The target was a bacterial YdcH family protein.

Target sequence: MDMSAADPVRDELLKNNQEFRELVHQHEEHEKRLSELQHLSFPSDEEQLEETALKRQKLAIKDEIYAMMHHAQAGH

Starting minibinder sequence: SVVIEVRGLSEADVEIVVRIAIRLQVPPEARSRVSTRIEPSPDGNPNDWRVTINLDPADFGGMTREEIRELLQGAATEFLEAYARMKRRRRARQ

Computed backbone of the complex, before any changes:
């Protein structure tokens, strides 16, 4: 299931589920910060760790978004 | 406040791990209300740390204090492991 903006299950969850809206917002914020870090020419150790952590956390958020969409599609 | 444990790091490295855990787990609007105190763990190991994180549970969207503690503890553990791997790879290249 794709988390793209054209999915009716996604649209319904965005309308009716605050937890889902927060997850989508977090995913967008992580993408924004990750883009900033990836543009650094000589990242510090801290910046490298943050980049690694954001990549993993963004994947976990994406998986949770898909799990909620799948659950909603299954009727609960 | 909540208290987490961070093991096996120098003082400087525990500061990095904690700072990143806060940045990733605390809503941006709440970060200025969060403060930390890093103390040696009472277990006698100089690389083990007790981290007190002063925070307002109201900033965490209905999470209990224990849920917040578990969130921050899990993040710190994950980032400690990532940091250790990063440091090992850098030493191997040098």

All structures and outcomes described here were computed, by predicting each complex and assessing its interface, and none was measured.

The first variant carried R23Y in helix 1 of the binder, and its predicted binding was weaker than that of the starting design. R23 had rested against target E50 and formed a salt bridge with it, although it also lay near the positive charge of target R33. With tyrosine, the complex could not be modelled with confidence, so there were no new contacts to interpret. A neutral ring cannot replace a charge pair, which suggests that the attraction to E50 was worth more than any relief from R33. R23 was kept.

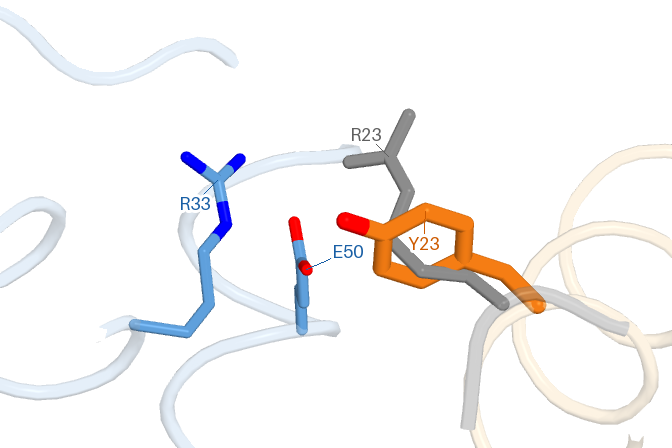
R23Y is shown near target R33 and E50, with the old side chain in gray, the new one in orange and the target's residues in blue. Throughout, dashed lines are the polar contacts of just the one model drawn; the text goes by what most predictions agree on, which may be fewer bonds.

L24V, at the next position in helix 1, was favored by the calculation. Leucine had touched target A53, L54 and Q57. The shorter valine gave up A53 but stayed against L54 and Q57, and a backbone hydrogen bond now linked this position to target H30. Next door, binder Q25 gained a hydrogen bond to target Q57. A smaller side chain may have let this stretch of helix settle where its polar groups could find partners. This variant became the best design so far.

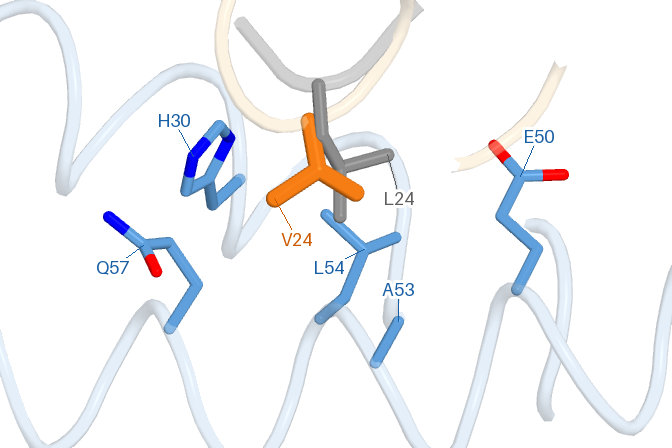
L24V is shown with target H30, A53, L54 and Q57.

Adding I20V, also in helix 1, made predicted binding much stronger. Isoleucine had contacted target E46, L49 and E50, whereas valine contacted only L49 and E50. Both side chains are hydrophobic and branch at the beta carbon, but valine is one carbon smaller. It may have fitted more comfortably against the target helix in this design, a reminder that touching more residues need not mean a better fit. I20V was carried forward with L24V.

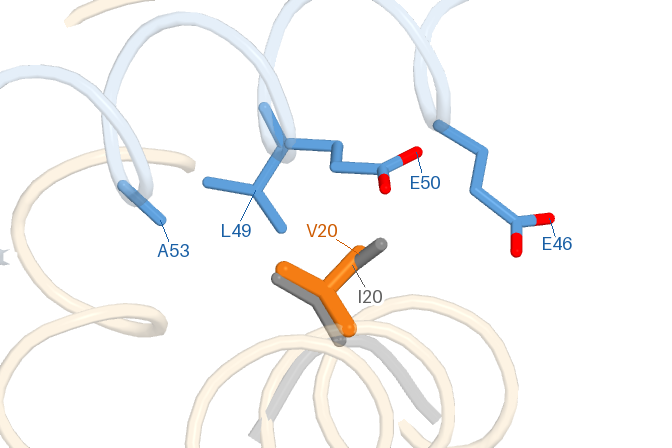
I20V is shown with target E46, L49, E50 and A53.

The mutation M86R, in helix 3 of the binder, was strongly disfavored by the calculation. Methionine had lain across target D45, Q48 and L49. Arginine touched and hydrogen-bonded to Q48 but lost the other contacts, and it formed no salt bridge with D45 despite their opposite charges. In this design, a polar contact was apparently poor compensation for the nonpolar packing that methionine supplied. M86 stayed.

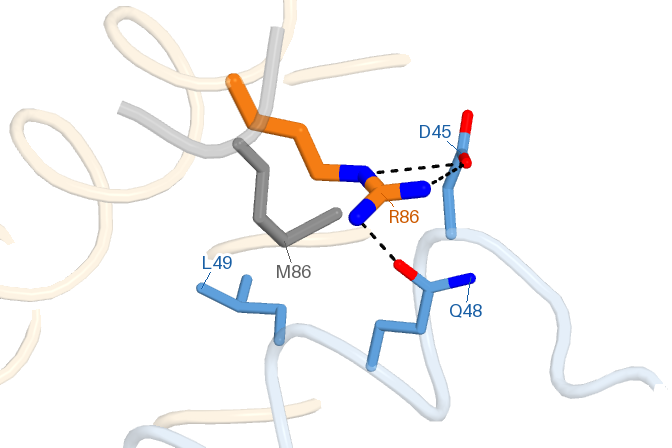
M86R is shown beside target D45, Q48 and L49.

With V20L in helix 1, predicted binding was much weaker than for the best design so far. Valine had sat against target L49 and E50, while the leucine variant gave no reliable binding arrangement. Leucine is hydrophobic too, but it is larger and branches farther from the backbone. The likely lesson is that size and shape mattered at this spot, and that nonpolar character alone was not enough. Valine was retained.

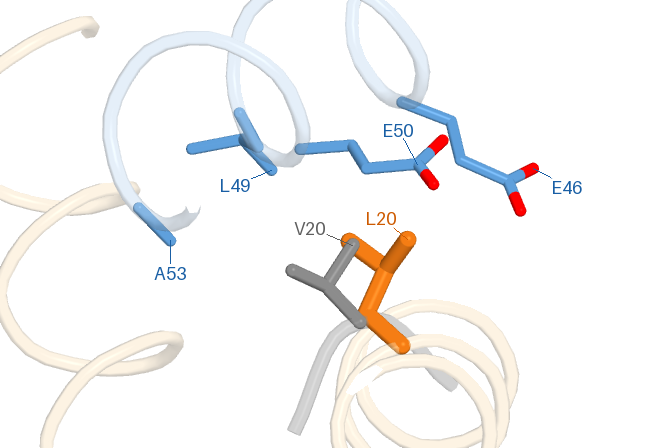
V20L is shown among target E46, L49, E50 and A53.

The next variant combined Q25R in helix 1 with A82E in helix 3, and predicted binding was about the same. In the model of the best design so far, Q25 only grazed target Q57, and arginine made a hydrogen bond to it. A82 had been at the edge of contact with target L49, T52 and R56, and glutamate reached L49 and T52 without forming a salt bridge to R56. These added contacts brought no net gain, though opposing effects of the two mutations could not be excluded. Neither was kept.

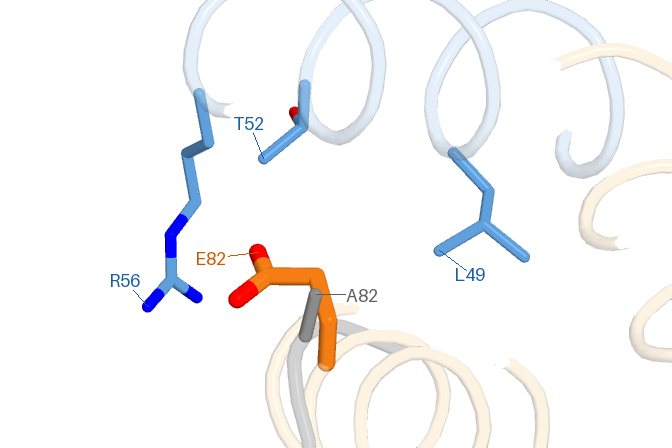
A82E is shown with target L49, T52 and R56.

F79Y and A82I, made together in helix 3, gave stronger predicted binding. Tyrosine preserved the contacts that phenylalanine had made with target L49 and A53. Isoleucine settled against target L49, T52 and R56, which alanine had scarcely reached. Filling that space with a nonpolar side chain is a plausible explanation, since even threonine and arginine offer carbon surfaces for packing. However, neither mutation was tested alone, so the gain belonged to the pair. Both joined L24V and I20V in the best design so far.

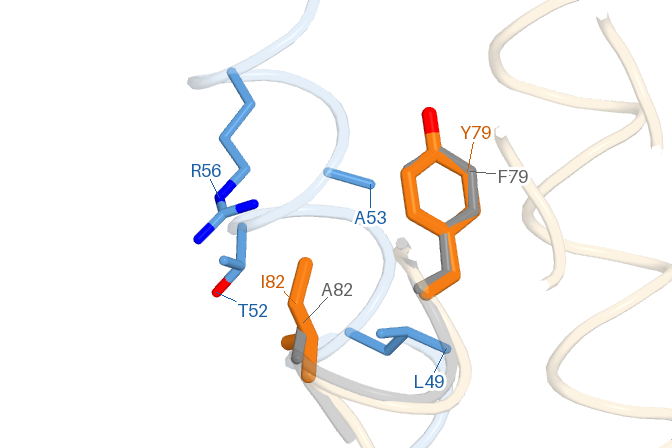
F79Y and A82I are shown with target L49, T52, A53 and R56.

L80V, in the same helix, left predicted binding essentially unchanged. Neither leucine nor valine made a lasting contact with the target. Consecutive residues in a helix point in different directions, so a position can adjoin an interface residue such as binder Y79 and still take no direct part. The design kept L80.

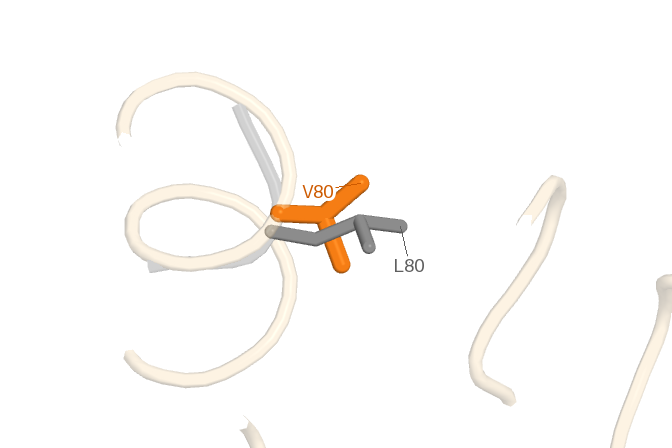
L80V is shown with no target residue close enough to be drawn.

The calculation strongly disfavored V20K in helix 1. Valine had fitted against target L49 and E50, and with lysine the binder could not be placed with confidence. A positive charge might look attractive so near target E46 and E50, but lysine is long, flexible and costly to shield from water. It probably could not occupy the space that suited a compact nonpolar residue. V20 remained.

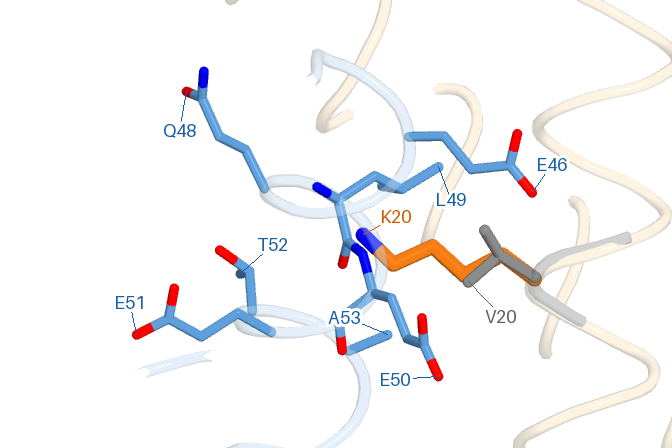
V20K is shown laid onto the earlier design's pose, near target E46, L49, E50 and A53.

Pairing V20I in helix 1 with P28D in helix 2 made little difference to predicted binding. Isoleucine again reached target E46 as well as L49 and E50. Proline had leaned on target E29, while aspartate hydrogen-bonded to target H25 and Q26 and brought its negative charge close to that same glutamate. Given the large preference for valine seen earlier, the new hydrogen bonds may have offset a cost of isoleucine, or isoleucine may have been better tolerated after the changes in helix 3. The variant could not distinguish these possibilities, and neither mutation was carried forward.

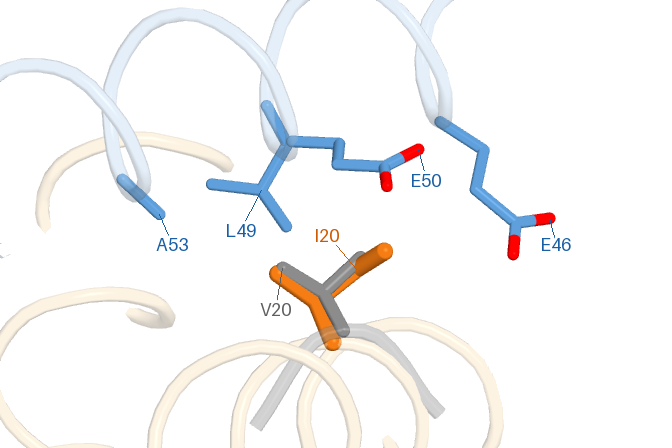
V20I is shown with target E46, L49, E50 and A53.

M86Q in helix 3 was neither favored nor disfavored. Of methionine's packing against target D45, Q48 and L49, glutamine kept only that with Q48, but it added hydrogen bonds to the backbone of D45 and L49. Being similar in length, it engaged the same patch through different chemistry, in what seemed an even trade. Methionine was retained.

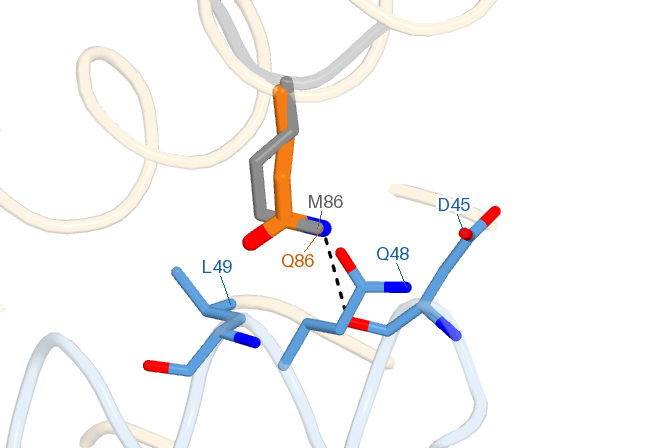
M86Q is shown next to target D45, Q48 and L49.

Predicted binding also held steady with E70Q, earlier in helix 3. This mutation removed a negative charge while nearly preserving the shape of the side chain. Neither residue touched the target consistently, so there was no direct interaction to gain or lose. E70 stayed.

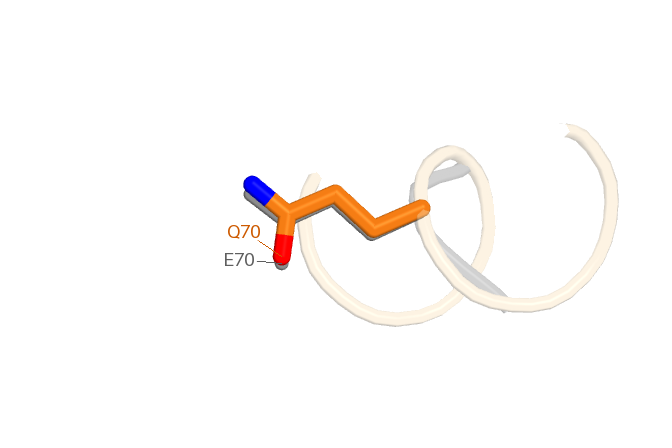
E70Q is shown without target residues, as none lies near enough to draw.

A variant with P28E in helix 2 came out about level with the best design so far in the calculation. Like proline, glutamate lay against target E29, but it placed two negative charges close together. The binder's own E29 also lost its hydrogen bond to target H25. Both changes would ordinarily look unfavorable, and the contacts did not explain why there was no clear penalty. P28 was kept.

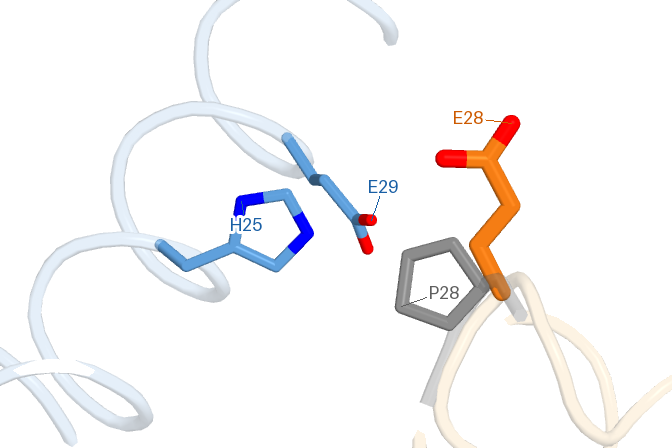
P28E is shown with target H25 and E29.

Together, S32G in helix 2 and R88A in helix 3 had no appreciable effect on predicted binding. Neither position had a persistent target contact before or after mutation, which probably explains why both side chains could be trimmed. Glycine generally destabilizes helices, however, and an unchanged interface says little about the stability of the binder itself. Neither mutation was adopted.

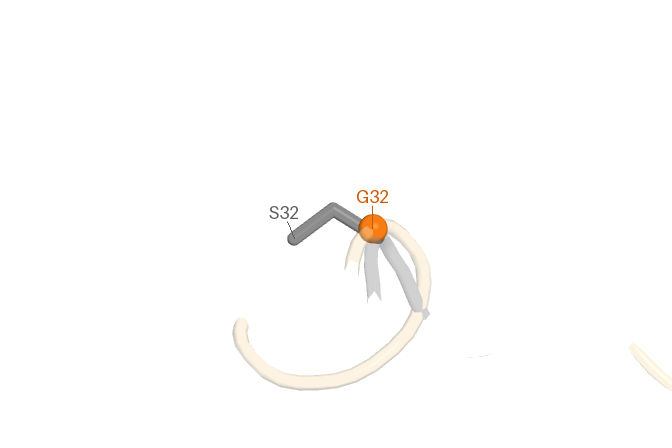
S32G is shown with no target residue in drawing range.

M86R was then made in the design containing Y79 and I82, and this time predicted binding was about the same. Arginine gave up methionine's contacts with target D45, Q48 and L49 and hydrogen-bonded to target T52, whereas in the earlier, strongly disfavored variant it had bonded to Q48. Perhaps binder I82, one helical turn away, now covered L49 well enough to make methionine less important. The effect of a mutation can thus depend on its neighbors. With no gain from the change, M86 remained.

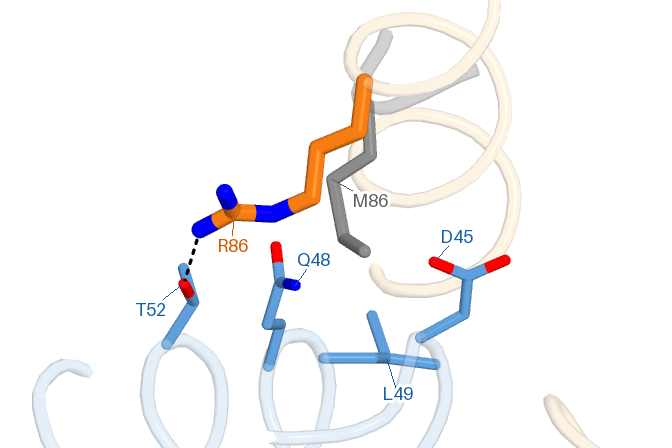
M86R is shown with target D45, Q48, L49 and T52.

Combining P27K, in the loop after helix 1, with R90N in helix 3 left predicted binding much as it was. Proline had brushed target E22 and Q26, and lysine made only a glancing contact with E22. Asparagine lost the salt bridge between R90 and target D45, and merely skimmed D45 and Q48. Elsewhere, binder E29 lost its hydrogen bond to target H25, and binder M86 lost contact with target L49. The contacts did not show why these losses were tolerated. Neither mutation was kept.

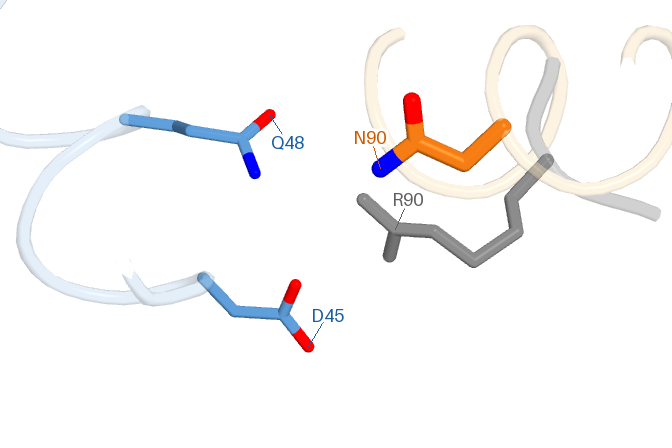
R90N is shown near target D45 and Q48.

The best design overall carried I20V, L24V, F79Y and A82I. Its predicted binding was much stronger than that of the starting design, and its interface was modelled with confidence.

Final minibinder sequence: SVVIEVRGLSEADVEIVVRVAIRVQVPPEARSRVSTRIEPSPDGNPNDWRVTINLDPADFGGMTREEIRELLQGAATEYLEIYARMKRRRRARQ

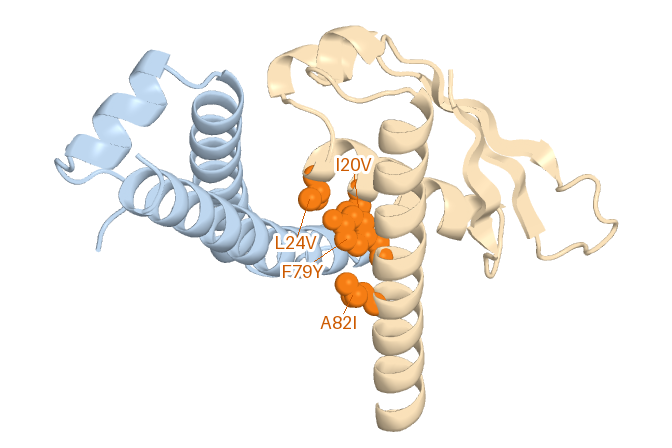
The whole final complex is shown with the target in pale blue, the binder in pale orange and the side chains that differ from the start as orange spheres.

Against this target, the predictions favored a binder whose helices 1 and 3 laid well-fitted nonpolar side chains along the target's helical surface from L49 to Q57. On helix 1, that meant compact residues: V20 against target L49 and E50, and V24 against target L54 and Q57. On helix 3 there was room for more bulk. The aromatic Y79 and branched I82, favored as a pair, covered target L49, T52, A53 and R56, while binder Y83 and M86 also lay against L49.

Charge pairs surrounded this center in the model. Binder R19 and R23 met target E46, R23 also met target E50, and binder E78 and R90 paired with target R56 and D45, respectively. The predictions supported keeping arginine at position 23, whereas R90 could be replaced in a double mutant without clear cost, and R19 and E78 were not varied. Changes at binder positions 32, 70, 80 and 88, which lacked steady target contacts, offered no predicted gain.

The choices to avoid, according to the calculation, were leucine or lysine at binder position 20 and tyrosine in place of R23. Arginine at position 86 was at best neutral and at worst strongly disfavored, leaving methionine, or glutamine alongside Y79 and I82, as the safer choice there.